# Changing a minibinder against an HTH arsR-type domain-containing protein

Target, an HTH arsR-type domain-containing protein: MENSRSATPLCSVFSFNRRKTAAVKAALPPDSVTMALASFLGAFSDNTRARLLLALLESELCVCDLSKALGMSLSAVSHQLRLLRGLGLVKHRRTGKLVFYSLSDCHVAKILKTGLTHIRE

Starting binder: GEAELVAYLERLLALGEFYFHNKQYEKAEAIADQIIDEVDAEEEVSEDLYDLLIRGLQLYSMSKEMQAQ

Structure prediction before any mutation:
């Protein structure tokens, strides 16, 4: 006759370290910051966006160059660049009738490089 | 004012994107040129107008590329 009883609080009695948990709680940023961080990191979690960002890590490129380099339609590249710009991951500049895209700052580049280093180990 | 211009240019861009989707690339290019010209004619370009300019330039480039294929 066992055991619908896996209702044991033993872990909470033995492993609960009040000093350490209080320090952790105090160190956490507010929810607004953690939500923004999650959103920012989530922007990297799509293969299409990752490929676009990695292409821009190599060079500043226009829509046509990205389309050719990635084997994506012009419409798909354009759509993704608008999403990435809205997420703060890319920036653009006009030169005549061309628009060139690049990574928005060095932090985006560092995240991509660090991620590559990690997965290649 | 500017809000009306932005709203108008957004509608124009939607039309140009419709033409592009339906493979009417010369018409899409003409719309893109119009958007570019209208924003370039403004003495001051707000962030909203600049966004429309960039989207118009992208539509222009995409339309030209498809015409060359």
């Amino acid at each position: 006759m066992e055991n619908s009883r896996s209702a044991t609080p033993l872990c909470s009695v033995f492993s609960f370290n009040r000093r350490k948990t209080a320090a952790v709680k105090a160190a956490l940023p507010p929810d607004s910051v953690t939500m923004a961080l999650a959103s920012f990191l989530g922007a990297f979690s799509d293969n299409t966006r990752a490929r676009l960002l990695l292409a821009l890590l190599e060079s500043e490129l226009c829509v046509c160059d990205l389309s050719k380099a990635l084997g994506m339609s012009l419409s798909a590249v354009s759509h993704q660049l608008r999403l990435l710009r809205g997420l703060g991951l890319v920036k653009h500049r006009r030169t005549g009738k061309l628009v060139f895209y690049s990574l928005s700052d060095c932090h985006v580049a560092k995240i991509l490089k660090t991620g590559l280093t990690h997965i290649r180990e | 004012g500017e809000a009306e211009l932005v709203a108008y240019l957004e509608r124009l861009l939607a039309l140009g994107e419709f033409y592009f989707h339906n493979k009417q690339y010369e018409k899409a290019e003409a719309i893109a040129d119009q958007i570019i010209d209208e924003v370039d004619a403004e003495e001051e370009v707000s962030e909203d107008l600049y966004d429309l300019l960039i989207r118009g330039l992208q539509l222009y480039s995409m339309s030209k590329e498809m015409q060359a294929q």

All structures here are computed, so every effect on binding is a prediction rather than a measurement.

## 1. L53E and Y60H

The starting binder is the first parent. On its helix 3, L53 rests against target R94, and Y60 against target K97. Does the binder bind the target better with L53E and Y60H?

Prediction: No, worse. The mutant has no reliable bound position. Both changes may remove nonpolar cover from the long stems of these basic target residues.

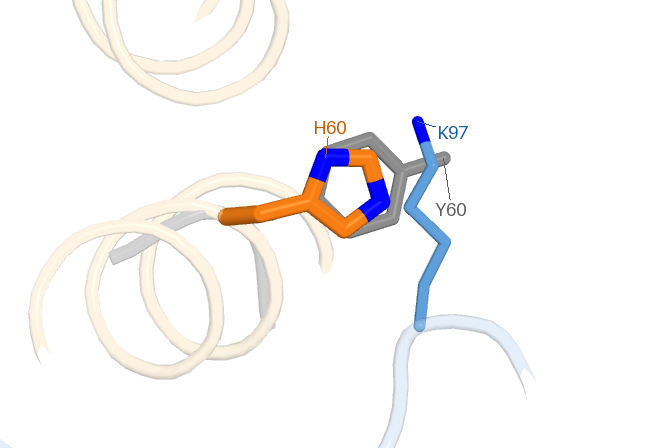
Y60H beside target K97, with the old side chain gray, the new one orange and the target blue. In every panel, a dashed line is a polar contact in that particular model; the text counts only contacts that most of the models share.

## 2. D33Q and Q58D

D33, on binder helix 2, forms a salt bridge with target K97. Q58, on helix 3, contacts target V63 and Y101 and hydrogen-bonds to S78 and Y101. Up, down, or flat: binding after D33Q and Q58D?

Prediction: Up, and this mutant becomes the parent. Q33 hydrogen-bonds to K97, while D58 keeps the V63 and Y101 interactions but loses S78. Binder F20 now reaches target L74, and binder I54 reaches target R85. Aspartate may suit this basic surface, though either change could be responsible.

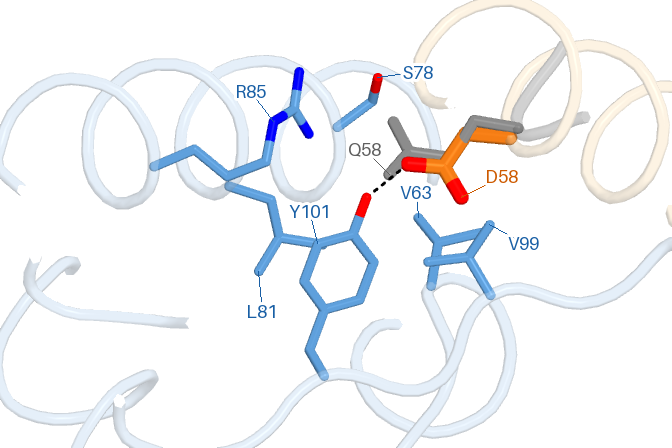
Q58D among target V63, S78, R85 and Y101.

## 3. L53F and I54V

On binder helix 3, L53 grazes target R94, and I54 lies against target R85, H92 and V99. Do L53F and I54V confer improved recognition of the target?

Prediction: No, recognition worsens greatly. No convincing complex emerges. Adding bulk at 53 while trimming 54 may spoil the fit against the target's strands.

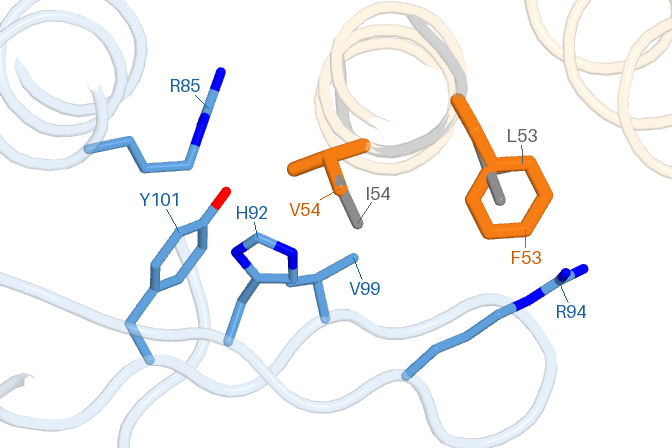
L53F and I54V overlaid on the parent's pose, near target R85, H92, R94 and V99.

## 4. D51E and L53R

Binder D51, on helix 3, pairs with the charge of target R85, while L53 brushes target R94. Does the binder bind better with D51E and L53R?

Prediction: No, far worse. The binder's placement becomes uncertain. Arginine at 53 could repel R94, and the longer acid at 51 could misalign the salt bridge.

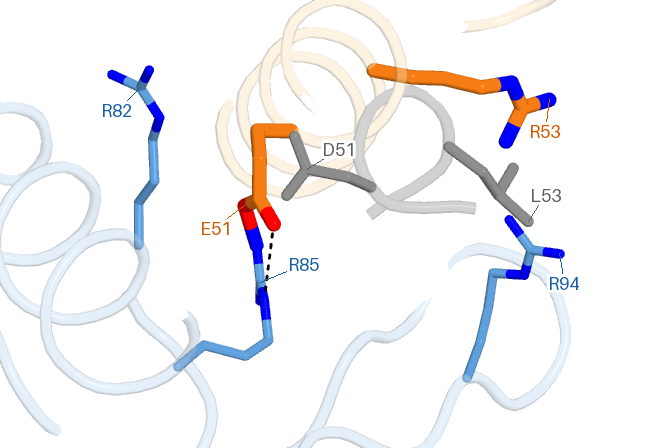
D51E and L53R with target R82, R85 and R94.

## 5. F20Y and Y60D

F20, on binder helix 1, touches target L74, and Y60, on helix 3, lies along target K97. Up, down, or flat: binding after F20Y and Y60D?

Prediction: Sharply down. The mutant has no dependable docking arrangement. As in mutant 1, losing tyrosine may cost packing against K97, and the new hydroxyl at 20 may sit poorly beside leucine.

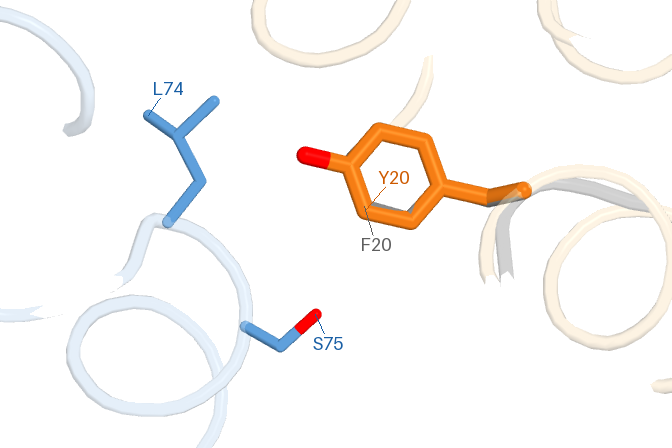
F20Y overlaid on the parent's pose, beside target L74 and S75.

## 6. M62Y and M66R

Late in binder helix 3, M62 nestles against target V63, L74 and S78, and M66 also meets L74. Do M62Y and M66R confer improved recognition?

Prediction: No, recognition is much poorer. No trustworthy bound structure results. A rigid ring and a charge probably suit this largely nonpolar patch less well than flexible methionines.

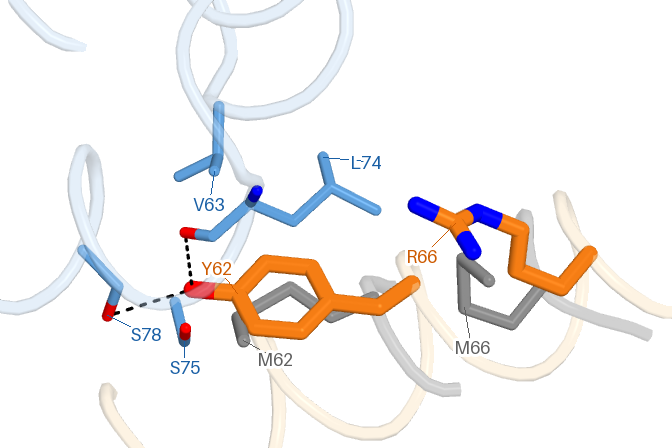
M62Y and M66R facing target V63, L74 and S78.

## 7. D40N and I54E

D40, on binder helix 2, makes a salt bridge with target R94, and binder I54 contacts target R85, H92 and V99. Is the target bound better with D40N and I54E?

Prediction: No, far worse. The mutant cannot be placed with confidence. Neutralizing D40 and putting a charge at a packing position are both plausible costs.

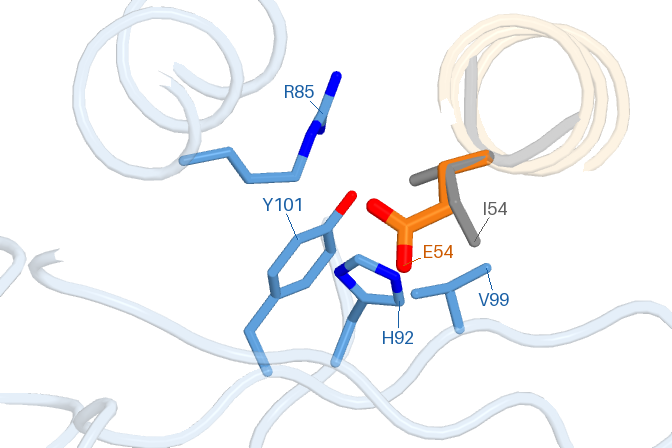
I54E overlaid on the parent's pose, near target R85, H92 and V99.

## 8. L53F and D58T

Binder L53 skims target R94, while binder D58 touches target V63 and hydrogen-bonds to Y101. Up, down, or flat: binding after L53F and D58T?

Prediction: Far down. F53 leans on R94, but T58 makes only glancing contacts and lacks the Y101 bond. Binder D40 loses its bridge to R94, and binder I54 loses target R85. These losses probably outweigh the ring's added contact.

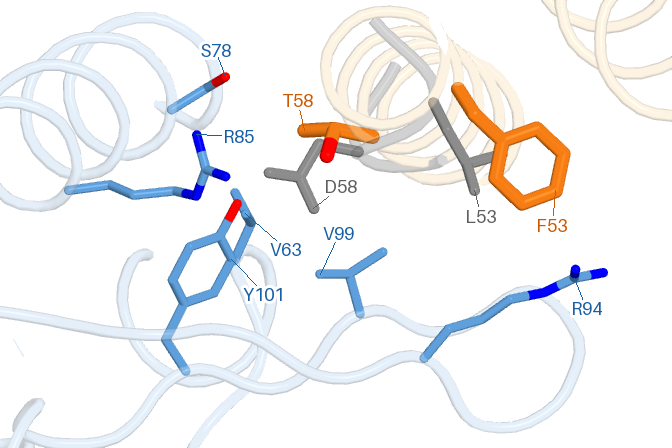
L53F and D58T with target V63, R94 and Y101.

## 9. D40L and I54V

The parent's D40 pairs with target R94, and its I54 sits against target R85, H92 and V99. Do D40L and I54V improve recognition of the target?

Prediction: No, recognition worsens severely. The bound arrangement is unresolved. Leucine, like asparagine in mutant 7, cannot form the salt bridge, which suggests that the acid matters, although both mutants also alter I54.

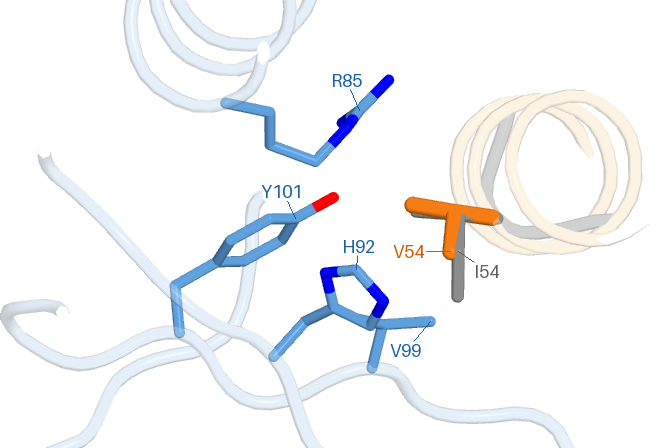
I54V overlaid on the parent's pose, among target R85, H92, V99 and Y101.

## 10. Y8R and Y50E

Y8, on binder helix 1, has no lasting target contact, and Y50, on helix 3, rests on target H92. Does the binder bind better with Y8R and Y50E?

Prediction: Yes, far better, and this mutant becomes the parent. E50 hydrogen-bonds to H92, and binder D51 gains a salt bridge with target R82. These polar contacts plausibly explain the gain. R8 makes no consistent contact, but an indirect contribution remains possible.

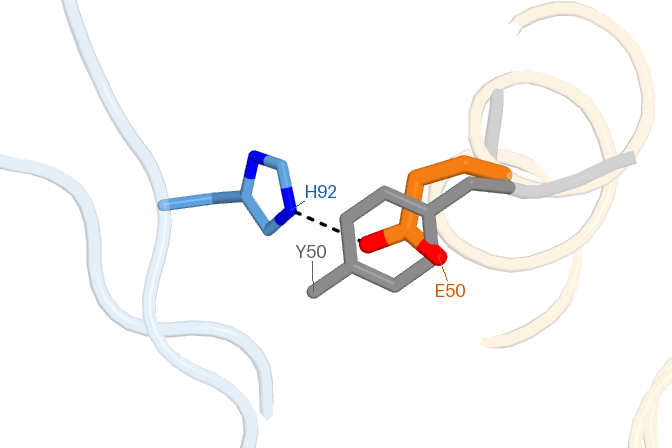
Y50E beside target H92.

## 11. I36M and E65D

I36, on binder helix 2, lightly touches target R94 and K97. E65, on helix 3, contacts target C64 and forms a salt bridge with target K68. Up, down, or flat: binding after I36M and E65D?

Prediction: Steeply down. No well-defined complex appears. The shorter acid may fall short of K68, or methionine may crowd the interface.

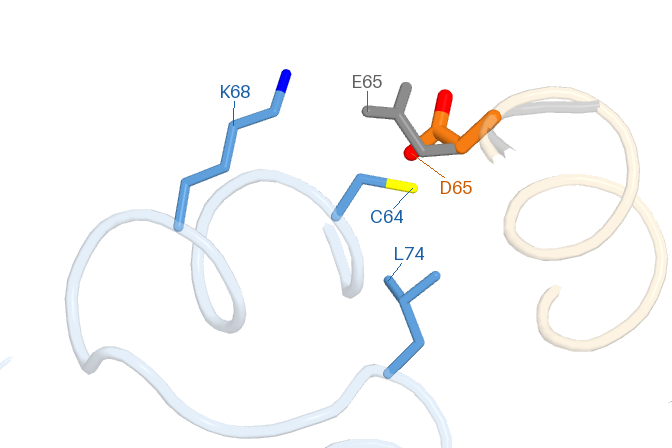
E65D overlaid on the parent's pose, near target C64, K68 and L74.

## 12. D58S and M62I

Binder D58 meets target V63 and bonds to Y101, while binder M62 covers target V63, L74 and S78. Do D58S and M62I confer improved recognition?

Prediction: No, recognition is far worse. S58 hydrogen-bonds to S78 instead of Y101, and I62 keeps only V63 and L74. Binder F20 loses L74, and binder E65 touches L74 but gives up target K68. The shorter side chains may unsettle neighboring contacts.

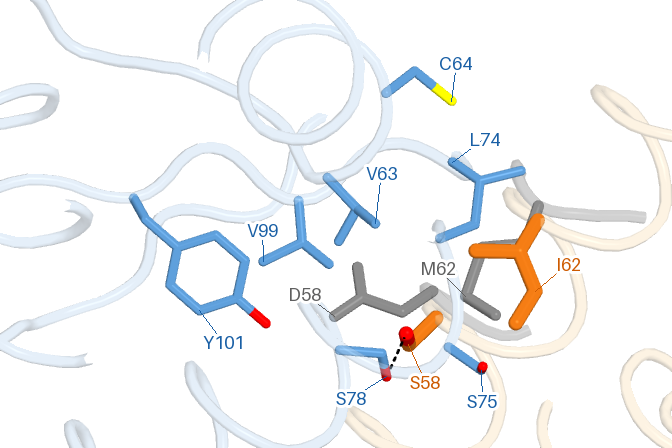
D58S and M62I among target V63, L74, S78 and Y101.

## 13. I54E and R55W

Binder I54 contacts target R85, H92 and V99, and its neighbor R55 lies against target R82 despite their like charges. Does the binder bind better with I54E and R55W?

Prediction: No, worse. E54 gains a salt bridge to R85 and a hydrogen bond to target Y101, but leaves V99. W55 rests on R82, whose salt bridge switches from binder D51 to binder E17. The new polar contacts may not repay the cost of partly burying an acid.

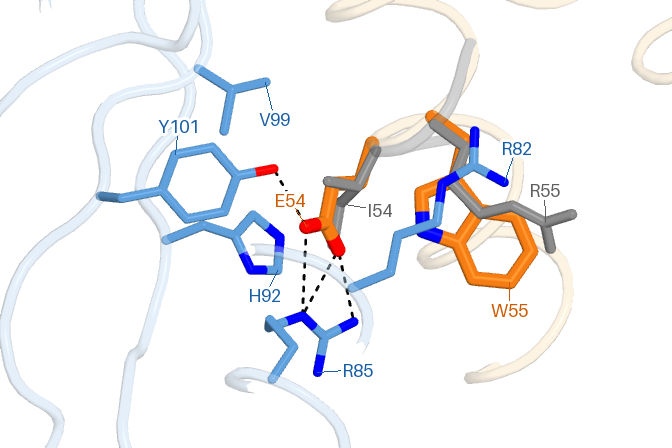
I54E and R55W with target R82, R85, V99 and Y101.

## 14. D58N and E65I

Binder D58 touches target V63 and Y101, hydrogen-bonding to the latter, and binder E65 engages target C64 and K68. Up, down, or flat: binding after D58N and E65I?

Prediction: Down. N58 retains V63 and the hydrogen bond but packs less against Y101. I65 keeps C64 without the K68 bridge. Removing two acids probably weakens attraction to this basic site.

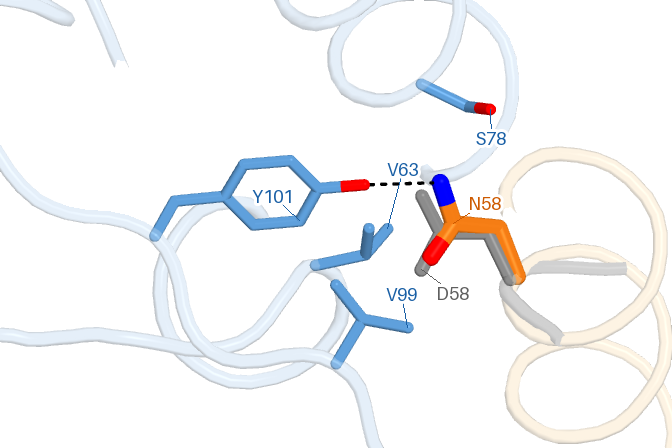
D58N near target V63, S78 and Y101.

## 15. Q33F and I54V

Binder Q33 hydrogen-bonds to target K97, and binder I54 fits against target R85, H92 and V99. Do Q33F and I54V confer improved recognition?

Prediction: No; recognition is about the same, and the parent stays. F33 lies along K97, and V54 holds R85 and H92 but not V99. Either valine is tolerable, which would implicate its partner changes in mutants 3 and 9, or F33 or the newer parent offsets its cost.

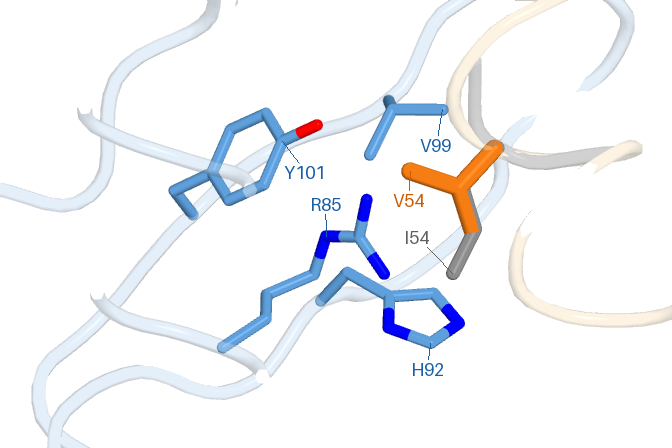
I54V beside target R85, H92 and V99.

## 16. L53I and I54Y

Binder L53 just reaches target R94, beside I54 and its target partners R85, H92 and V99. Is the target bound better with L53I and I54Y?

Prediction: No, far worse. I53 still only grazes R94. Y54 leaves R85, spreads across target H92, R93, R94 and V99, and hydrogen-bonds to the R94 backbone. Binder E50 loses its H92 bond, and binder F20 loses target L74, suggesting that the large ring displaces the binder.

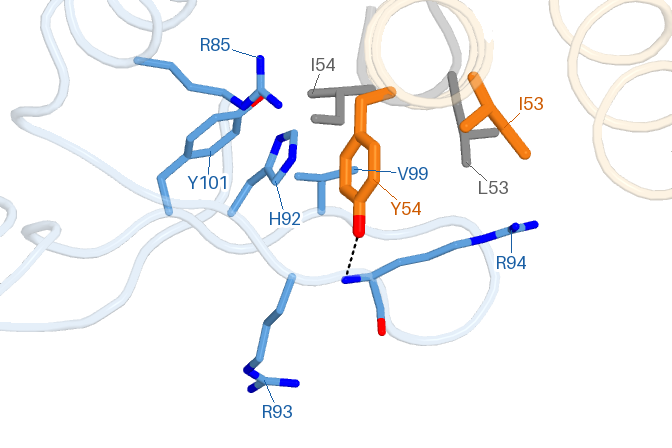
L53I and I54Y with target H92, R93, R94 and V99.

## What this target wants

The best design by prediction is mutant 10, carrying Y8R, D33Q, Y50E and Q58D: GEAELVARLERLLALGEFYFHNKQYEKAEAIAQQIIDEVDAEEEVSEDLEDLLIRGLDLYSMSKEMQAQ

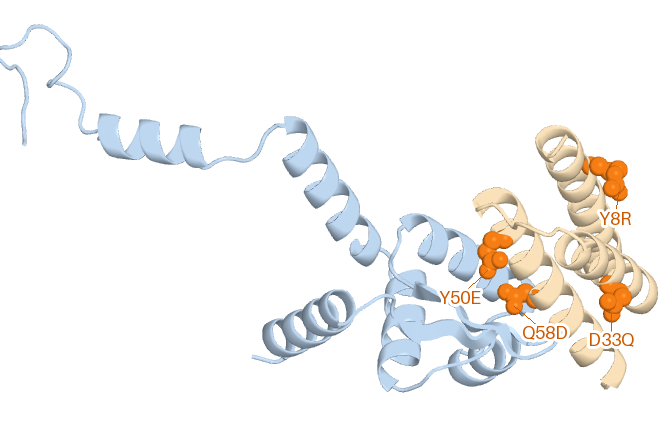
The final complex, with the target pale blue, the binder pale orange and side chains that differ from the start as orange spheres.

The predictions favor an interface carried mainly by binder helix 3, with well-placed acids facing a basic target. Binder D40, D51 and E65 pair with target R94, R82/R85 and K68, respectively. Binder E50 and D58 hydrogen-bond to target H92 and Y101, while Q33 and S61 bond to target K97.

They also favor nonpolar packing: a medium, branched side chain at binder 54, L57 against target R94, K97 and V99, Y60 along target K97, and binder F20, M62 and M66 around target L74.

They argue against neutralizing the interface acids, shortening E65, placing charge or a large ring at 54, or replacing L53, Y60 or the interface methionines. Because every mutant combines two changes, these preferences for single positions remain inferences.